Edits to a nanobody against a stress-response A/B barrel domain-containing protein

The target was a stress-response A/B barrel domain-containing protein from Actinomycetes.

Target sequence: MIFHINRLTPKANLGDEQVEACLDLLREVGETCPAVKSYVVGPHPVEGFAYGAVFVIEDLDGYYEYLNHPAHLRLELEGIGLLARFEAFDLTDSDDPEIKAKIEQVQARHFAEHPEIAALVAQAASFTRPGGEG

Starting nanobody, numbered sequentially along the chain: QVQLQESGGGSVQAGGSLTLSCAASGYTNEFNIIGWFRQAPGKENEGVAAIILDDDYATYADSVKGRFTISRDNAKDTVYLRMNSLKPEDTAIYYCASIELDGSRSVPLAYWGQGTQVTVSS

Predicted structure:
Amino acid sequence: MIFHINRLTPKANLGDEQVEACLDLLREVGETCPAVKSYVVGPHPVEGFAYGAVFVIEDLDGYYEYLNHPAHLRLELEGIGLLARFEAFDLTDSDDPEIKAKIEQVQARHFAEHPEIAALVAQAASFTRPGGEG
Amino acid sequence: QVQLQESGGGSVQAGGSLTLSCAASGYTNEFNIIGWFRQAPGKENEGVAAIILDDDYATYADSVKGRFTISRDNAKDTVYLRMNSLKPEDTAIYYCASIELDGSRSVPLAYWGQGTQVTVSS
Repeated sequence: MIFHINRLTPKANLGDEQVEACLDLLREVGETCPAVKSYVVGPHPVEGFAYGAVFVIEDLDGYYEYLNHPAHLRLELEGIGLLARFEAFDLTDSDDPEIKAKIEQVQARHFAEHPEIAALVAQAASFTRPGGEG
Repeated sequence: QVQLQESGGGSVQAGGSLTLSCAASGYTNEFNIIGWFRQAPGKENEGVAAIILDDDYATYADSVKGRFTISRDNAKDTVYLRMNSLKPEDTAIYYCASIELDGSRSVPLAYWGQGTQVTVSS
């Protein structure tokens, strides 16, 4: 199992309806992607964040399907620009000593296959890079 | 720190060819992506091609498939974009960018070059 975890804070200038629409993009992934076995989207903060989401995915094939699912592509295309802050990471119960490198390879392939998403992420990441004014 | 330097831009007539180079160094992760992106006047930034440095897996935007080829030279840490059958709509500032996956987190880091102008006249 791979637990894909997102933590996010929407931009301060968004109204309640826009924030809810952002969370609905996450919920649509959980509701429509067959690779997602269960999901949670919650309004409760983790330190420094306003909301969180967890997607439970069975394996690397499911992870690749999740990343490239139309609902997830829409989340990336429409959602990244709405965030003031985000963080993503994975927890896994895999015994594979290479699992970290394999997850990273799946992510790299996703970005390489979607240049328009890579451009959005690269622009957003320039506002969050290490050593920036914080 | 990743450092990127583009070169090879210029002016050509429609149907012509150019090769852009991106000299890249300072990688800290084995799963780096180098991409070529372009911005035409009055348009948003558009992804053109990308290559994964681990296994040289390459992808292309539909608008350039069959005309552009991305490749690399490991000995020189250089990524190339060979552009053939150029059209006026390919006129843009072309940027080399790196997306680096931090092994401690799933949050990517991005570095941009300064850009190189490509002008295609009819």

All structures and changes in binding described here were predicted by computation, not measured.

The first candidate, L101P+D102V, was predicted to destabilize the complex relative to the starting nanobody, the initial reference. In CDR3, L101 had rested against target Q107, A108 and F111; proline exchanged F111 for E104, while V102 made a backbone hydrogen bond to target Q107. Binder S106 lost its hydrogen bonds to target D90 and Q107, suggesting that the loop had been disturbed.

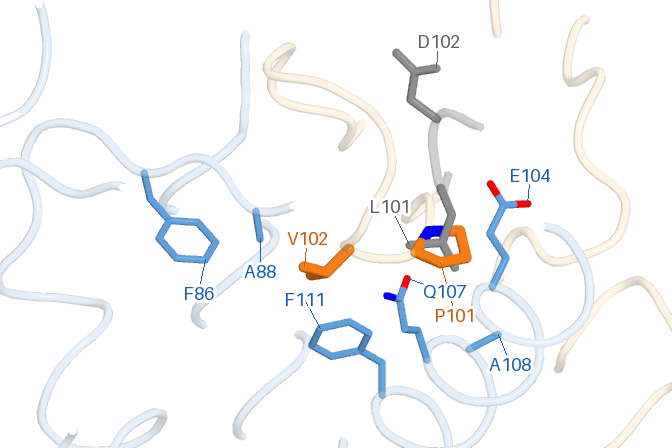
L101P+D102V near target E104, Q107, A108 and F111, with old side chains in gray, new ones in orange and target residues in blue. The close-ups each come from a single predicted structure, whose polar contacts are dashed; the text counts only contacts that most of the models share.

A50Q+P108F was also predicted to be destabilizing. A50 in CDR2 had faced target A112, and P108 in CDR3 had lain against target F111 and V121. The candidate could not be placed reliably on the target, so new contacts were unknown, although either larger side chain might have caused crowding.

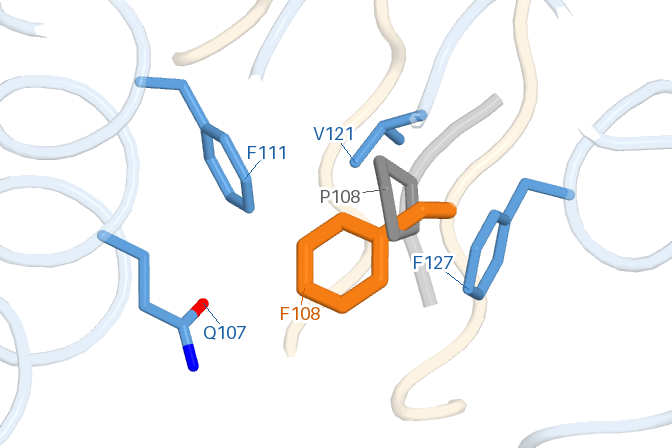
P108F with target Q107, F111, V121 and F127.

F31V+R105L left predicted stability essentially unchanged. F31 in CDR1 had covered target A101, E104 and Q105, whereas valine kept no consistent contact. In CDR3, position 105 stayed marginal as leucine, and V107 gained target F127. The F31 contacts were thus either dispensable or compensated, and the reference was retained.

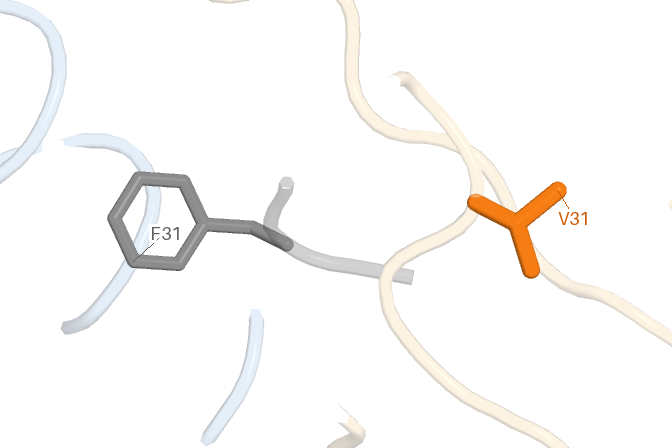
F31V, with the old binder superimposed on the new pose and no target residue close enough to draw.

For G103K+P108F, a large destabilization was predicted. G103 in CDR3 had only grazed target K100 and E104, and no trustworthy pose emerged after the edits. Both candidates with F108 had behaved this way, raising the possibility that it fitted poorly beside target F111 and V121, though neither isolated it.

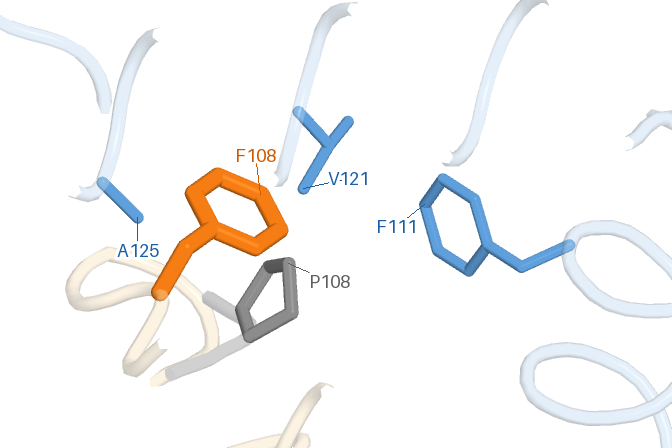
P108F with target F111, V121 and A125.

The pair F31L+P108M destabilized the modelled complex. L31, like valine, lost the contacts of F31, while M108 still reached target F111 and V121. Binder N45 gained target Q123, but S106 traded its hydrogen bonds to target D90 and Q107 for one to the A88 backbone. Losing proline's rigidity may have unsettled CDR3.

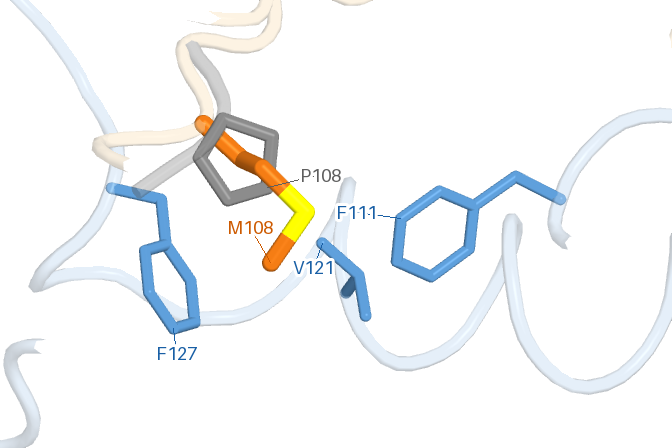
P108M with target F111, V121 and F127.

Y57F+G103S was predicted to lower the stability of the complex. In CDR2, F57 remained against target R109 and E113 but lacked the hydroxyl that had bonded to E113. S103 gained hydrogen bonds to target E104, while binder S106 again lost those to target D90 and Q107. The losses apparently outweighed the gains.

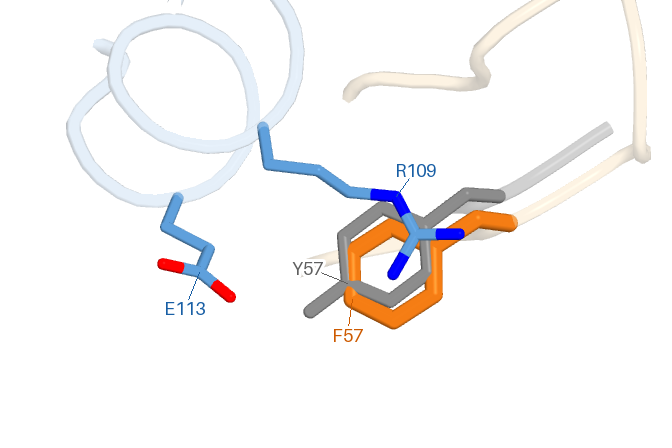
Y57F with target R109 and E113.

With N29Y+Y57H, the prediction was a less stable complex. N29 in CDR1 had been at the fringe of target E104, and Y57 had engaged target R109 and E113. Histidine is shorter than tyrosine and might not have served both, but the pose was too uncertain to establish a cause.

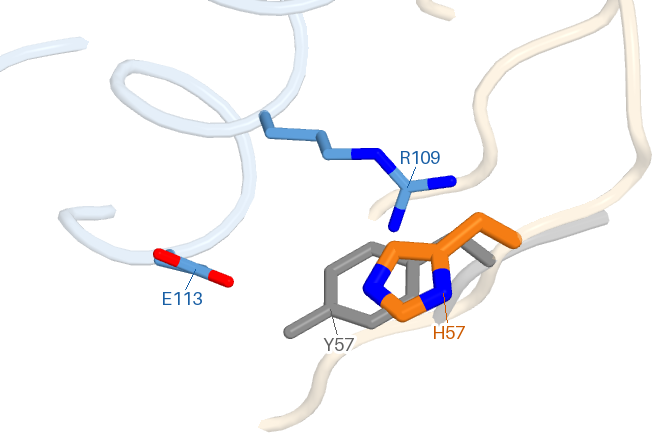
Y57H with target R109 and E113.

R105F+S106L had no appreciable effect on predicted stability. S106 in CDR3 had paired with the backbone of target A88 and hydrogen-bonded to D90 and Q107; leucine merely brushed target F86. F105, however, reached target F111, and binder D55 bonded to target Q105. These gains may have offset the losses, and the reference stood.

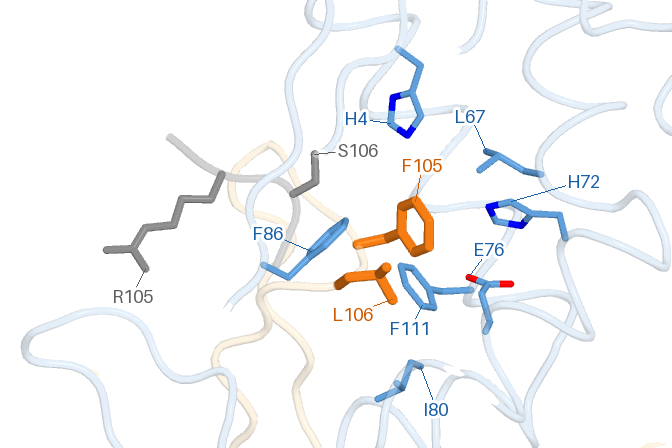
R105F+S106L near target L67, E76, F86 and F111, with the old binder superimposed on the new pose.

I99F+V107L was predicted to stabilize the complex and became the reference. In CDR3, F99 extended the isoleucine's contact with target A118 to A119, and L107 shifted from target E87 to F86 and A125. Binder I33 gained target F111, F37 moved from target A118 to P115, and the G47 backbone bonded to target E116, while binder A110 and W112 left target A122. Larger hydrophobic side chains plausibly suited this nonpolar surface, though their separate contributions were unresolved.

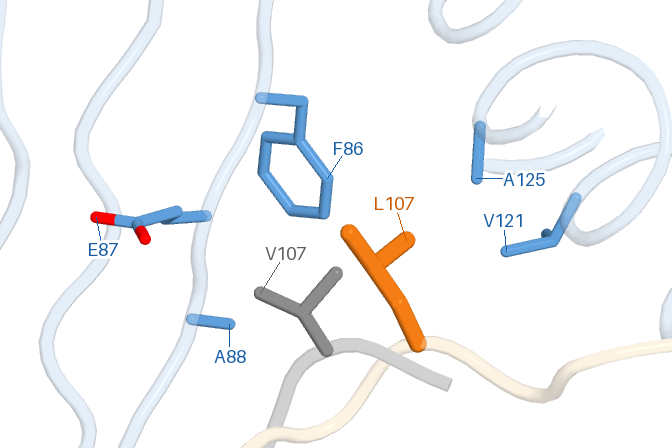
V107L with target F86, E87, A88, V121 and A125.

Adding S106Y+L109I stabilized the modelled complex, and this candidate became the reference. Y106 preserved the serine's backbone pairing with target A88 and nestled among target H4, L67, E76, Q107, H110, F111 and V121. It hydrogen-bonded to E76 and H110 in place of Q107. I109, also in CDR3, touched target R129 just as leucine had. The contacts therefore pointed to tyrosine, which offered both a ring to bury and a polar tip, unlike the leucine tried at 106.

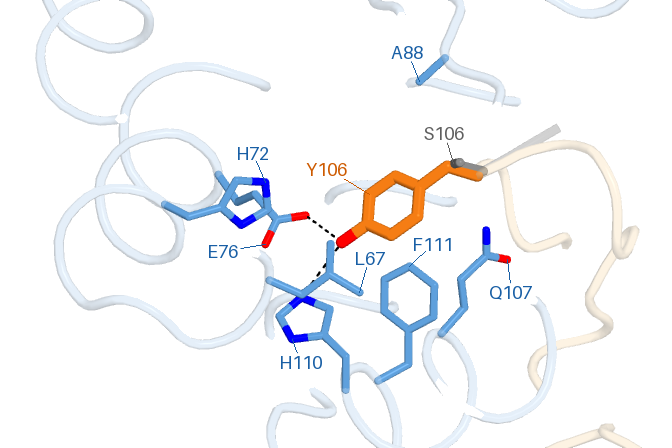
S106Y with target L67, H72, E76, A88, Q107, H110 and F111.

D55P+P108N was predicted to destabilize the complex severely. In the reference, D55 in CDR2 formed a salt bridge with target R109, and P108 sat against target F111, V121 and A122. The candidate's placement was unreliable, but removing that charge and putting a polar amide against a hydrophobic patch were both plausible costs.

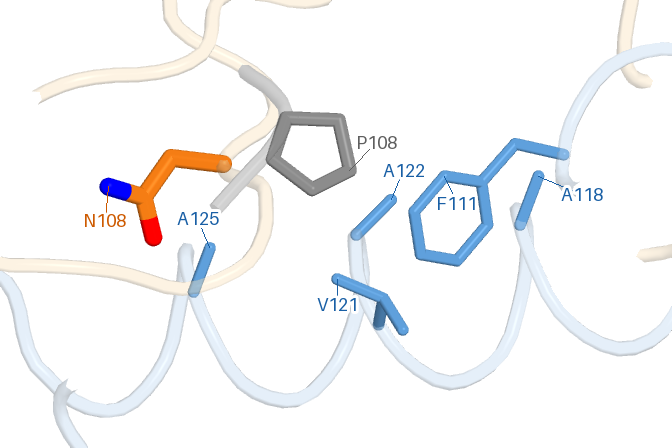
P108N with target F111, A118, V121, A122 and A125.

G103R+Y106G gave a computed loss of stability. R103 turned glycine's glancing contact with target E104 into a salt bridge, and binder R105 took over the backbone pairing with target A88. G106, however, surrendered the tyrosine's packing and hydrogen bonds. The salt bridge apparently could not compensate, consistent with an anchoring role for Y106.

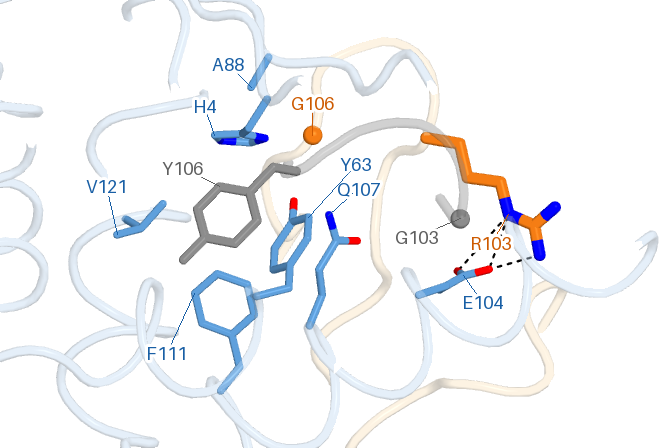
G103R+Y106G near target H4, A88, E104, Q107, F111 and V121.

Predicted stability was about the same with E30S+R105I, which was not carried forward. Position 30 in CDR1 made no persistent contact as either residue, and I105 skimmed target A88, F89 and Q107 as arginine had. Both positions seemed peripheral.

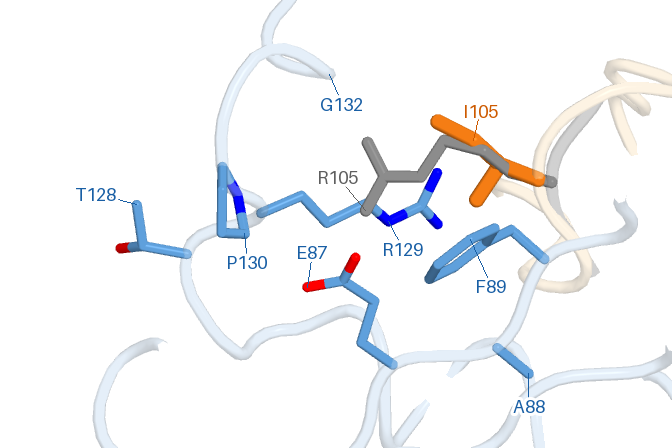
R105I with target E87, A88, F89 and R129.

Y57E+R105K was expected to destabilize the complex. E57 formed a salt bridge with target R109 but gave up the tyrosine's packing against R109 and E113 and its hydrogen bond to E113. K105 retained the faint contacts of arginine. Position 57 was thus the likelier cause, perhaps also because it placed a negative charge near target E113.

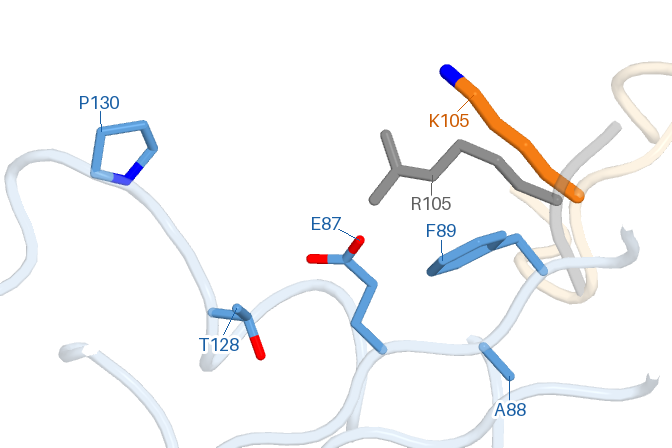
R105K with target E87, A88, F89 and T128.

T28I+S104R was predicted to be roughly neutral, leaving the reference in place. Position 28 in CDR1 had no lasting contact before or after. In CDR3, where S104 had been marginal, R104 paired with the backbone of target D90 and leaned on target K100, while binder Y57 lost its packing against target E113. These changes may have cancelled.

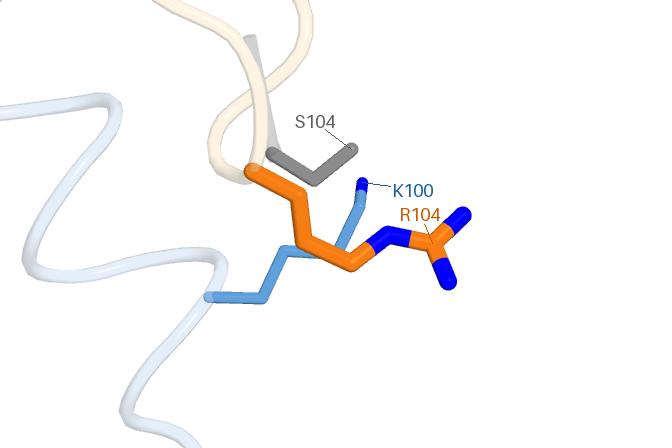
S104R with target K100.

The best design overall carried I99F+V107L+S106Y+L109I. Its complex was predicted to be far more stable than the starting one, and its interface was modelled with confidence.

Final sequence: QVQLQESGGGSVQAGGSLTLSCAASGYTNEFNIIGWFRQAPGKENEGVAAIILDDDYATYADSVKGRFTISRDNAKDTVYLRMNSLKPEDTAIYYCASFELDGSRYLPIAYWGQGTQVTVSS

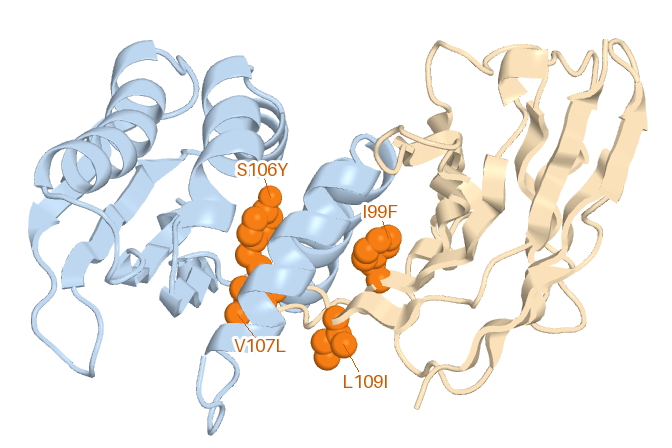
The whole final complex, with the target in pale blue, the binder in pale orange and side chains that differ from the start as orange spheres.

On this target, the predictions favored a CDR3 anchored by tyrosine at 106, with its ring among target L67, F111 and V121, hydrogen bonds to E76 and H110, and its backbone paired with A88. Around it they favored hydrophobic side chains: phenylalanine at 99 over target A118 and A119, leucine at 101 against target A108 and F111, leucine at 107 near target F86 and A125, and compact proline at 108 against target F111, V121 and A122. In CDR2, the favored design kept a small residue at 50 facing target A112, an aspartate at 55 for target R109, and a tyrosine at 57 offering both packing and a hydrogen bond to target E113.

Binder positions 28, 30, 104 and 105 appeared tolerant but offered no predicted gain. The predictions argued against stripping the side chain from 106 or replacing Y57, G103 or P108, and new salt bridges did not make up for lost aromatic contacts. Because every candidate combined edits, these preferences for individual positions remain inferences.